# Antibody design against an ArsR family transcriptional regulator

The target is an ArsR family transcriptional regulator from Pseudomonadota, possibly a single domain of it. Its site combines charged and polar helical surfaces with a largely hydrophobic loop. The binder is an antibody Fv. All structures and binding effects here are computed rather than measured.

Target sequence: MSETIRHIVRRAILELLADIGGRHNDAELKLLLQPMGHRVSGREIRADLQQLCDERLVALEAVGGYLIAEITEDGRDCAEGNLVAPGVYRHRVMR

Starting design: VH: EVQLEQSGAELMKPGASVKISCKATGYTYTNLYIEWIKQRPGHSLEWIGEIKVKYGTTYYNEKVKGKVTFTADASSNTAYMQLSSLTSEDSAVYYCARLPGSDNYWGQGTTLTVSS VL: DIELTQSPATLSVTPGDSVSLSCRASQSIGEQLHWYQQKSHESPRLLIKYASQLESGIPSRFSGSGSGTDFTLSINSVETEDFGVYFCQQSIKMPLTFGGGTKLDIK

The two are predicted to dock like this:
């Protein structure tokens, strides 16, 4: 998957988490991204979540083979277009 | 391209304080976290903590609490690390870095020597 | 804190040998494991990120594998320029931590 496509997927993850709130695991997020037009493998979404965590845009917890994600304050700012972060597409993709 | 440029080597006496700088150039992101890392000769790398340059918010490794203070100047994209009450245990090379995420950059390192 | 244990501490090889370096985490870190090379008087150089992703500009003789707690850096046909110390680092939980290093020497 190209680097640009990965940046777009990471923005979609942040926008999704900002919209639905709460804590969600990687398997749930993979399924929820499909109707948004993003078909990502389980390995790909786990890598995207790890990179978002490294940028402090999500908090992650590893539980029973799952990665549980929750958006941070910085992640919400990025999703809303108020913060520019490396590895995340600059423009909103959800509408 | 992003570069992290650190201030020059320091020779200090025990009990003194020192401030090391790390200037980021070519940086276009507003979400800039700078990591600080210590390496004593012949030893591994030790993460000291991080600072978000824009707001000055910090996280410290508990092992260095009371020794280290981070500050930043957002207008110049410069992070600072101050070490207080220096001892010979503080003699090391200190790096500022962006650790793996979407990017990875390391400063050139600042050698601190504390001797009587 | 997540402890990373690297083995062996030192590895002596002849150029052309293939080698594997081990990093073991004290608890699961998923794939949040990164490998660096450090030569004398230089900053660490990132080789592999997220367990298996080769960093741009790194020779393809370097590869990484593993997940959870057990990770391996492999060098296929070691070259003389590969001397140095290799460190692993985890990024899933603060404080970020590094392994103790493996020194790669020429035999």
């Amino acid at each position: 998957m190209s680097e640009t496509i990965r940046h777009i997927v990471r923005r979609a993850i942040l926008e999704l988490l900002a919209d639905i709130g709460g804590r969600h695991n990687d398997a749930e997020l993979k399924l929820l991204l499909q109707p948004m037009g993003h078909r990502v493998s389980g390995r790909e979404i786990r890598a995207d979540l790890q990179q978002l965590c490294d940028e402090r845009l999500v908090a992650l917890e590893a539980v029973g083979g799952y990665l549980i994600a929750e958006i941070t304050e910085d992640g919400r700012d990025c999703a809303e277009g108020n913060l520019v972060a490396p590895g995340v597409y600059r423009h909103r993709v959800m509408r | 391209e992003v570069q992290l440029e650190q201030s020059g080597a320091e020779l200090m006496k025990p009990g003194a304080s020192v401030k090391i700088s790390c200037k980021a150039t070519g940086y276009t992101y507003t979400n800039l976290y700078i990591e600080w890392i210590k390496q004593r000769p012949g030893h591994s790398l030790e993460w000291i903590g991080e600072i978000k340059v824009k707001y000055g918010t910090t996280y410290y490794n508990e092992k260095v609490k009371g020794k280290v203070t981070f500050t930043a100047d957002a207008s110049s994209n410069t992070a600072y690390m101050q070490l207080s009450s220096l001892t010979s245990e503080d003699s090391a090379v200190y790096y500022c870095a962006r650790l793996p995420g979407s990017d990875n950059y390391w400063g050139q390192g600042t050698t601190l020597t504390v001797s009587s | 804190d997540i402890e990373l244990t690297q083995s062996p501490a030192t590895l002596s090889v002849t150029p052309g040998d293939s080698v594997s370096l081990s990093c073991r985490a004290s608890q699961s870190i998923g794939e949040q494991l990164h490998w660096y090379q450090q030569k004398s008087h230089e900053s660490p150089r990132l080789l592999i990120k997220y367990a298996s992703q080769l960093e741009s500009g790194i020779p393809s003789r370097f590869s990484g594998s593993g997940s959870g707690t057990d990770f391996t850096l492999s060098i296929n046909s070691v070259e003389t320029e590969d001397f140095g110390v290799y460190f692993c680092q985890q990024s899933i939980k603060m404080p970020l931590t590094f392994g103790g290093g493996t020194k790669l020497d020429i035999k």

Binder residues are labelled heavy or light, and unlabelled residues belong to the target. Numbering is sequential along each chain.

At the start, heavy CDR-H1 lies against the loop from L83 to P86, and heavy-chain side chains form salt bridges with E55, R56 and D74. The light chain meets the helix bearing Q50 and D54. Each trial makes one replacement in the incumbent, the best design so far.

## The hydrophobic loop and the Q50 to D54 helix

Trial 1. With heavy Y29->P, the binder is predicted to grip the target far worse. This CDR-H1 tyrosine rests against V84, A85 and P86, whereas the proline variant has no reliable modelled placement. Proline removes the aromatic surface and restricts the backbone, and either change could be responsible.

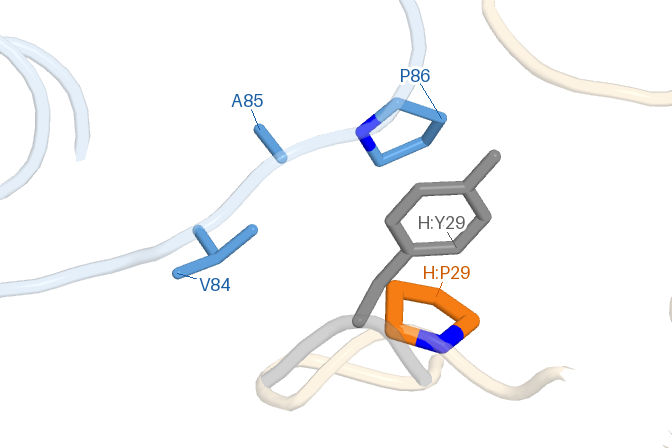
Heavy Y29->P overlaid on the earlier pose, with the old side chain gray, the new one orange, and target V84, A85 and P86 blue. Each close-up shows one of several predicted models, with close polar atoms joined by dashes; some don't hold up in repeat predictions, and the text doesn't count them.

Trial 2. As for light G30->A, the binder ends up with better predicted binding, and the variant becomes the incumbent. The CDR-L1 glycine has no steady target contact, but alanine's methyl group reaches L67 on a strand. Light E31 also gains a salt bridge to R46, light Q32 gains a hydrogen bond to D54, and heavy D103 loses its like-charge approach to E55. Alanine may both fill a small gap and steady the loop.

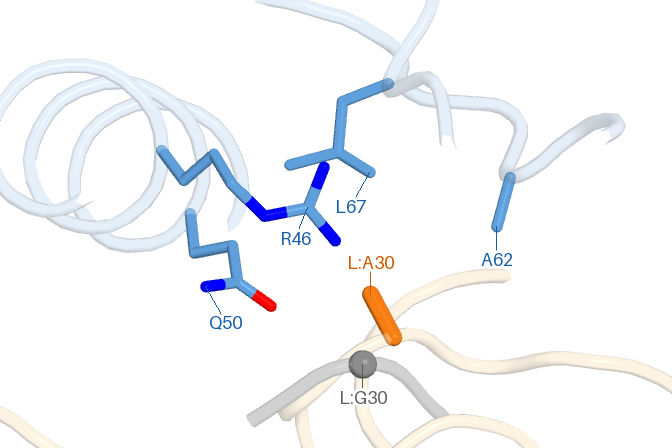
Light G30->A with target R46, Q50, A62 and L67.

Trial 3. The prediction is that light Y50->F greatly weakens binding. In CDR-L2, the tyrosine lies against Q50 and D54 and hydrogen-bonds to D54. Phenylalanine keeps the ring, yet no dependable pose emerges, suggesting that the hydroxyl matters beside this acidic residue.

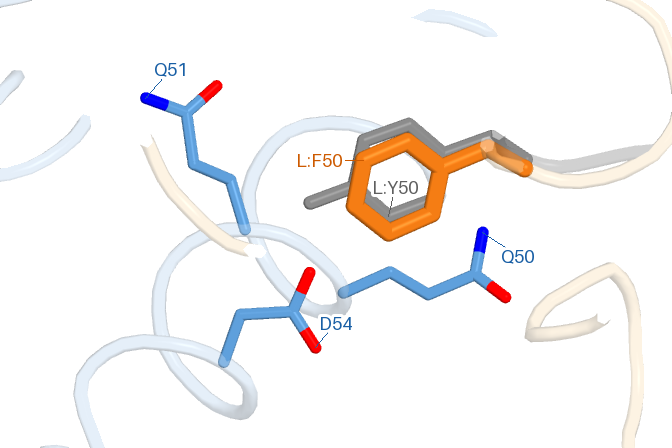
Light Y50->F overlaid on the earlier pose, with target Q50, Q51 and D54.

## CDR-L3 and the surroundings of R56

Trial 4. With light I92->Y, the modelled grip is far worse. The CDR-L3 isoleucine makes a hydrophobic contact with L60. A larger, more polar ring may fit poorly against this strand, although the variant's position is too uncertain to show how.

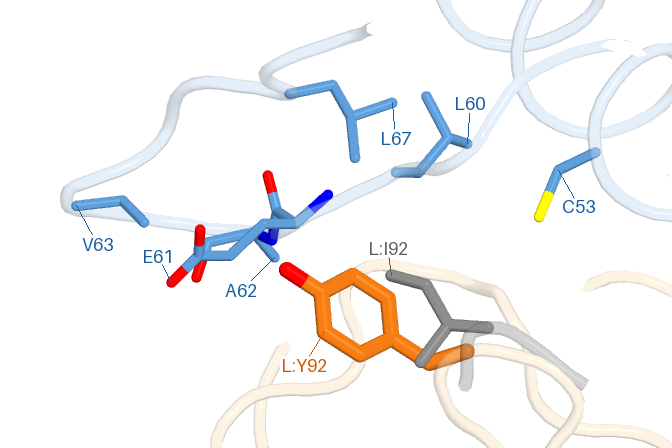
Light I92->Y overlaid on the earlier pose, near target C53, L60, A62 and L67.

Trial 5. As for light M94->Q, predicted binding ends up far worse. The CDR-L3 methionine leans on R56, and the glutamine variant cannot be placed with confidence. Glutamine has a similar length, so its polar amide may be the problem, perhaps because the position needs a nonpolar surface.

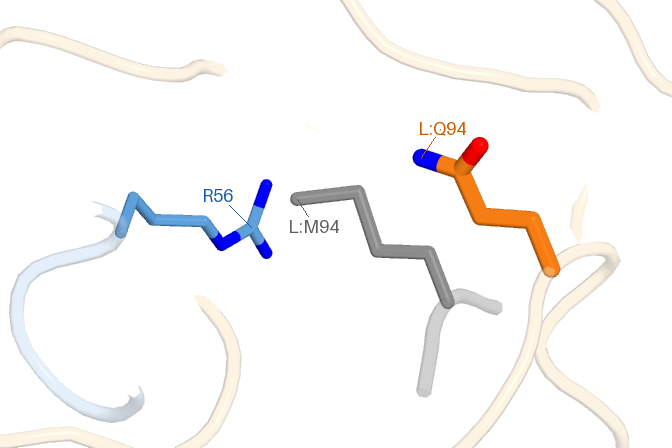
Light M94->Q beside target R56.

Trial 6. The expectation is that heavy Y33->F sharply weakens binding. This CDR-H1 tyrosine sits against R56 while hydrogen-bonding to D74. Phenylalanine cannot make that bond and yields no trustworthy complex, which points to the hydroxyl as an important link to D74.

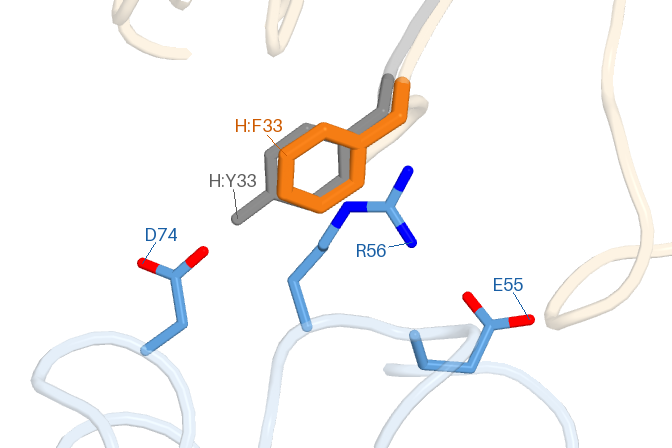
Heavy Y33->F overlaid on the earlier pose, with target E55, R56 and D74.

Trial 7. With light M94->L, the binder is predicted to grip better, and the replacement is carried forward. Leucine only grazes R56, where methionine makes fuller contact, so the contacts do not explain the gain. Taken with the glutamine result, it suggests a preference for a hydrophobic side chain here.

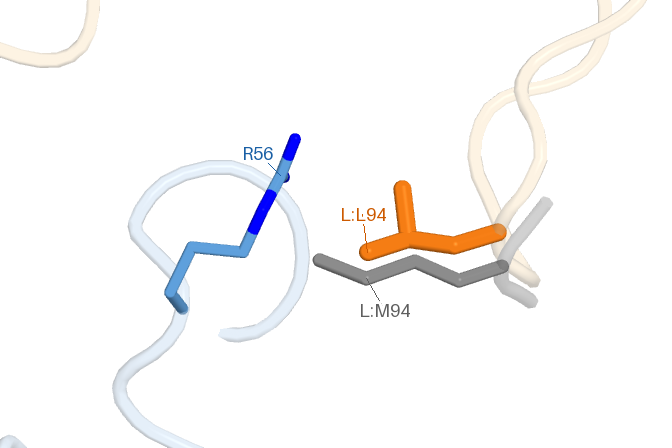
Light M94->L beside target R56.

## The heavy-chain loops around D74 and E55

Trial 8. As for heavy K52->V, computed binding ends up far worse. The CDR-H2 lysine forms a salt bridge with D74, and the valine variant finds no convincing pose. Valine has neither the charge nor the reach for that pairing, a likely reason for the loss.

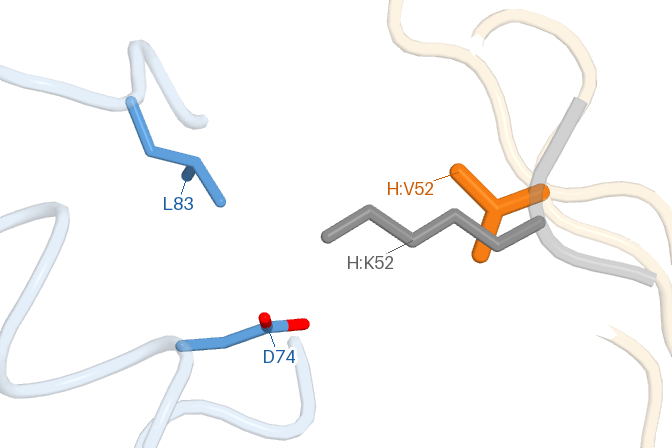
Heavy K52->V overlaid on the earlier pose, with target D74 and L83.

Trial 9. The prediction is that heavy Y55->S greatly weakens binding. This CDR-H2 tyrosine has no persistent target contact, yet serine leaves the complex without a reliable arrangement. Direct contacts offer no explanation, though the larger side chain may support the loop.

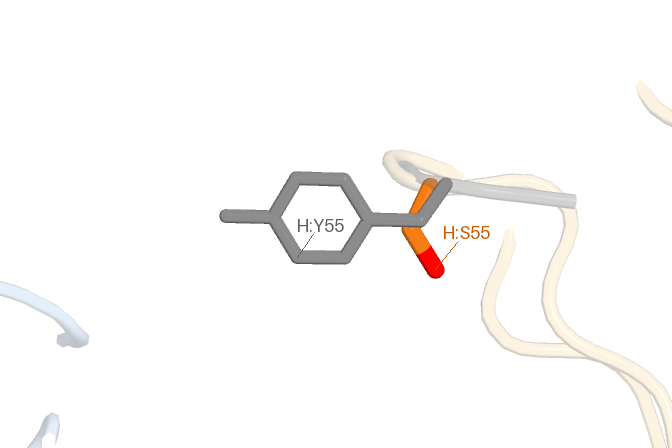
Heavy Y55->S overlaid on the earlier pose, with no target residue near enough to draw.

Trial 10. With heavy N31->H, the predicted grip is about the same, and the incumbent keeps asparagine. Both residues contact L83 and A85 from CDR-H1. Histidine adds contact with L57 and D74, a hydrogen bond to the E55 backbone and a backbone-to-backbone bond with V84, while heavy K52 settles against D74. A richer set of contacts need not improve predicted binding.

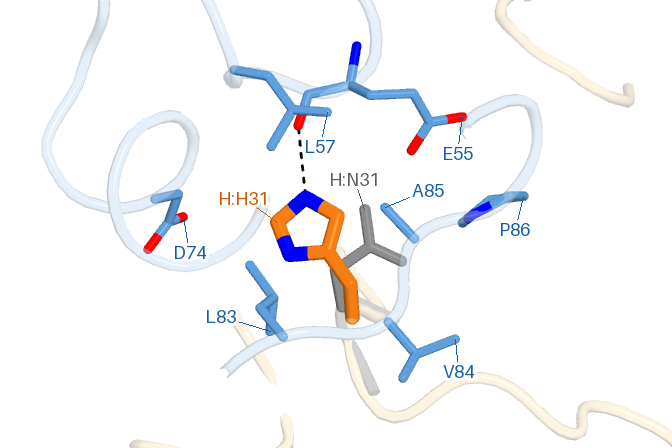
Heavy N31->H among target E55, L57, D74, L83, V84 and A85.

Trial 11. As for heavy P100->S, the binder ends up with better modelled binding, and serine joins the incumbent. The CDR-H3 proline only brushes D54, whereas serine hydrogen-bonds to E55. Heavy D103 also comes to rest against P86. A small hydrogen-bond donor plausibly suits this acidic patch, and a freer backbone may help.

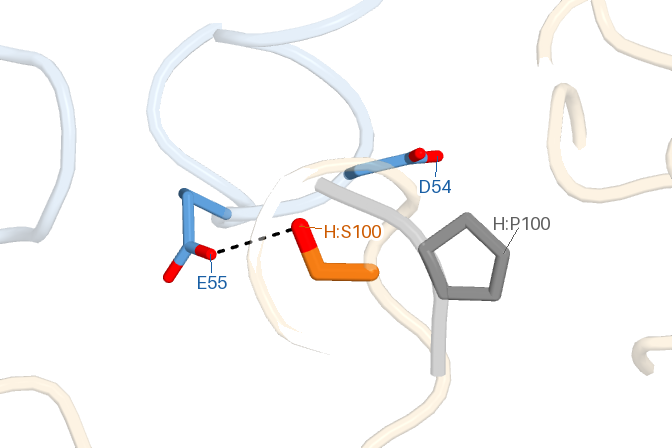
Heavy P100->S with target D54 and E55.

## The strand surface and the D77 edge

Trial 12. The expectation is that light A30->L weakens binding by a wide margin. Leucine retains alanine's contact with L67 and also reaches A62, so lost contacts do not account for the result. Since alanine outperforms both glycine and leucine, the position may have comfortable room for little more than a methyl group.

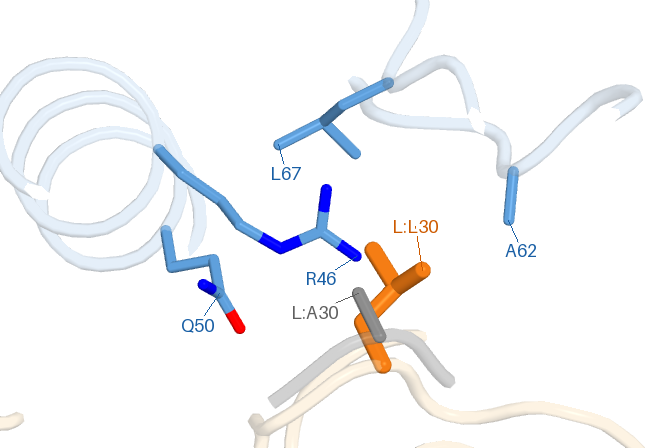
Light A30->L with target R46, Q50, A62 and L67.

Trial 13. With heavy Y55->R, the binder is predicted to grip about as well, so tyrosine stays. In the current incumbent it just skims D77, while arginine forms salt bridges with D74 and D77. Heavy S102 gains a hydrogen bond to E55, and heavy N31 loses one to that residue's backbone. The cost of stripping water from the charges may offset the new pairings.

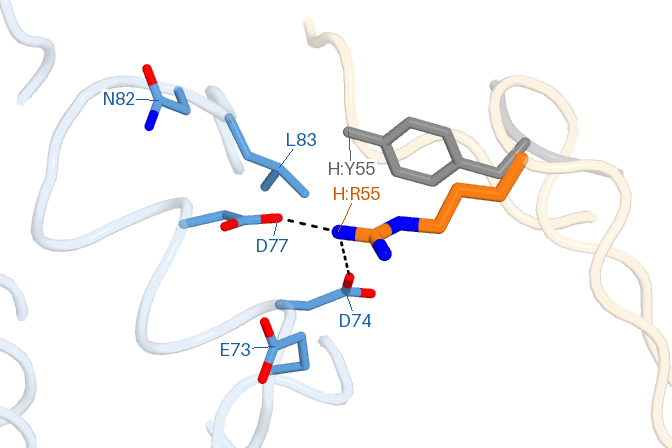
Heavy Y55->R near target E73, D74, D77, N82 and L83.

Trial 14. As for heavy Y55->L, predicted binding ends up about as before, and the incumbent stands. Leucine gives up the faint touch on D77 and makes no lasting target contact. Tyrosine, arginine and leucine all serve, while serine fares badly on an earlier incumbent, so bulk may matter more here than any particular interaction.

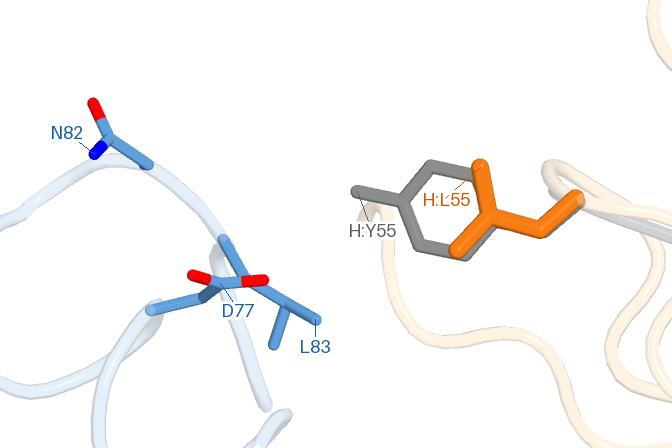
Heavy Y55->L near target D77, N82 and L83.

Trial 15. The prediction is that light I92->Y, now tried alongside light L94 and heavy S100, weakens binding. Tyrosine trades isoleucine's contact with L60 for contact with A62 and a hydrogen bond to its backbone. Heavy T28 gains a hydrogen bond to R90, but light A30 leaves L67, and the backbone bonds from heavy G101 to D54 and light Q32 to Q50 disappear. The ring seems to be accommodated at its neighbours' expense.

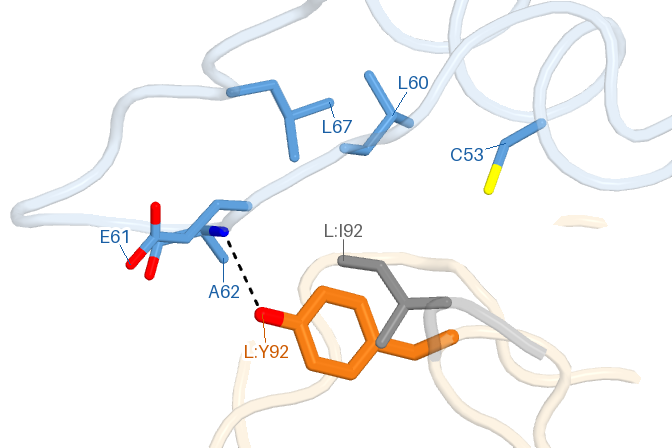
Light I92->Y with target C53, L60, E61, A62 and L67.

## The loops facing D54

Trial 16. With light Q32->L, the computed grip is about the same, and glutamine is retained. This CDR-L1 residue contacts Q50 and C53, hydrogen-bonds to D54 and shares backbone-mediated bonds with Q50. Leucine simply rests against Q50. The polar network may therefore add little net benefit, or leucine's nonpolar surface may compensate.

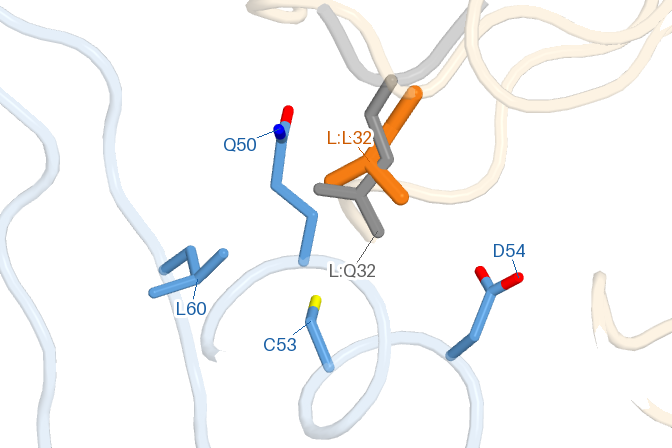
Light Q32->L with target Q50, C53, D54 and L60.

Trial 17. As for heavy G101->K, predicted binding ends up worse. The CDR-H3 glycine hydrogen-bonds to D54 through its backbone. Lysine hardly meets D54 despite its complementary charge, and heavy N31 loses its bond to the E55 backbone. Glycine may permit a close approach that a long side chain disrupts.

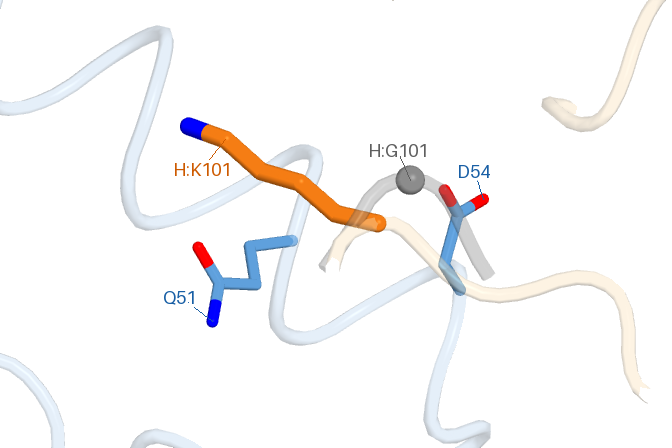
Heavy G101->K beside target Q51 and D54.

Trial 18. The expectation is that light Y50->R weakens binding. Tyrosine lies across Q50, Q51 and D54 and hydrogen-bonds to D54. Arginine offers a salt bridge to D54 and a hydrogen bond to Q51, but keeps close packing only with Q50. Heavy D103 also loses contact with P86, as does light Q32 with C53. Together with the phenylalanine result, this suggests that both ring and hydroxyl are needed.

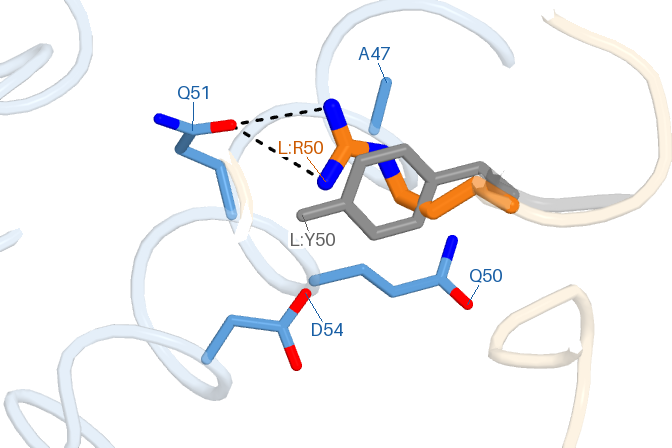
Light Y50->R with target A47, Q50, Q51 and D54.

## The whole interface

The best design is the incumbent from trial 11, carrying light G30->A, light M94->L and heavy P100->S. It is predicted to bind far better than the starting design. Its interface is modelled with confidence, although heavy D103 again sits near the like charge of E55.

Final design: VH: EVQLEQSGAELMKPGASVKISCKATGYTYTNLYIEWIKQRPGHSLEWIGEIKVKYGTTYYNEKVKGKVTFTADASSNTAYMQLSSLTSEDSAVYYCARLSGSDNYWGQGTTLTVSS VL: DIELTQSPATLSVTPGDSVSLSCRASQSIAEQLHWYQQKSHESPRLLIKYASQLESGIPSRFSGSGSGTDFTLSINSVETEDFGVYFCQQSIKLPLTFGGGTKLDIK

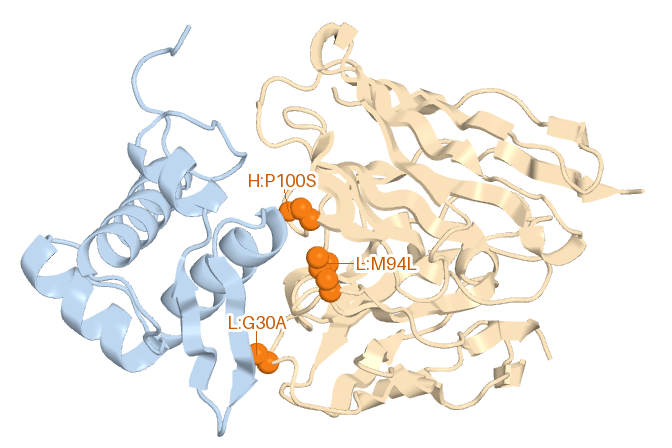
The final complex, with the target pale blue, the binder pale orange and side chains that differ from the start as orange spheres.

The predictions favor tyrosines at the main contact points: heavy Y29 against the V84 to P86 loop, heavy Y33 between R56 and D74, and light Y50 across the helix at D54. They also favor a positive partner for D74 at heavy K52. Salt bridges from heavy E35 and heavy E50 to R56, and from heavy R98 to E55, appear in both the starting and final designs, though no trial tests them.

Around these anchors, the predicted preferences are a small alanine at light 30, aliphatic side chains at light 92 and light 94, a hydrogen-bonding serine at heavy 100 and glycine at heavy 101. Heavy 55 accepts varied larger residues, heavy 31 tolerates histidine and light 32 tolerates leucine.

The predictions argue against removing the hydroxyls of heavy Y33 and light Y50, putting proline at heavy 29 or valine at heavy 52, shrinking heavy 55 to serine, making light 94 polar, or adding bulk at light 30, light 92 or heavy 101. Although much of the site is acidic, none of the added positive charges improves predicted binding.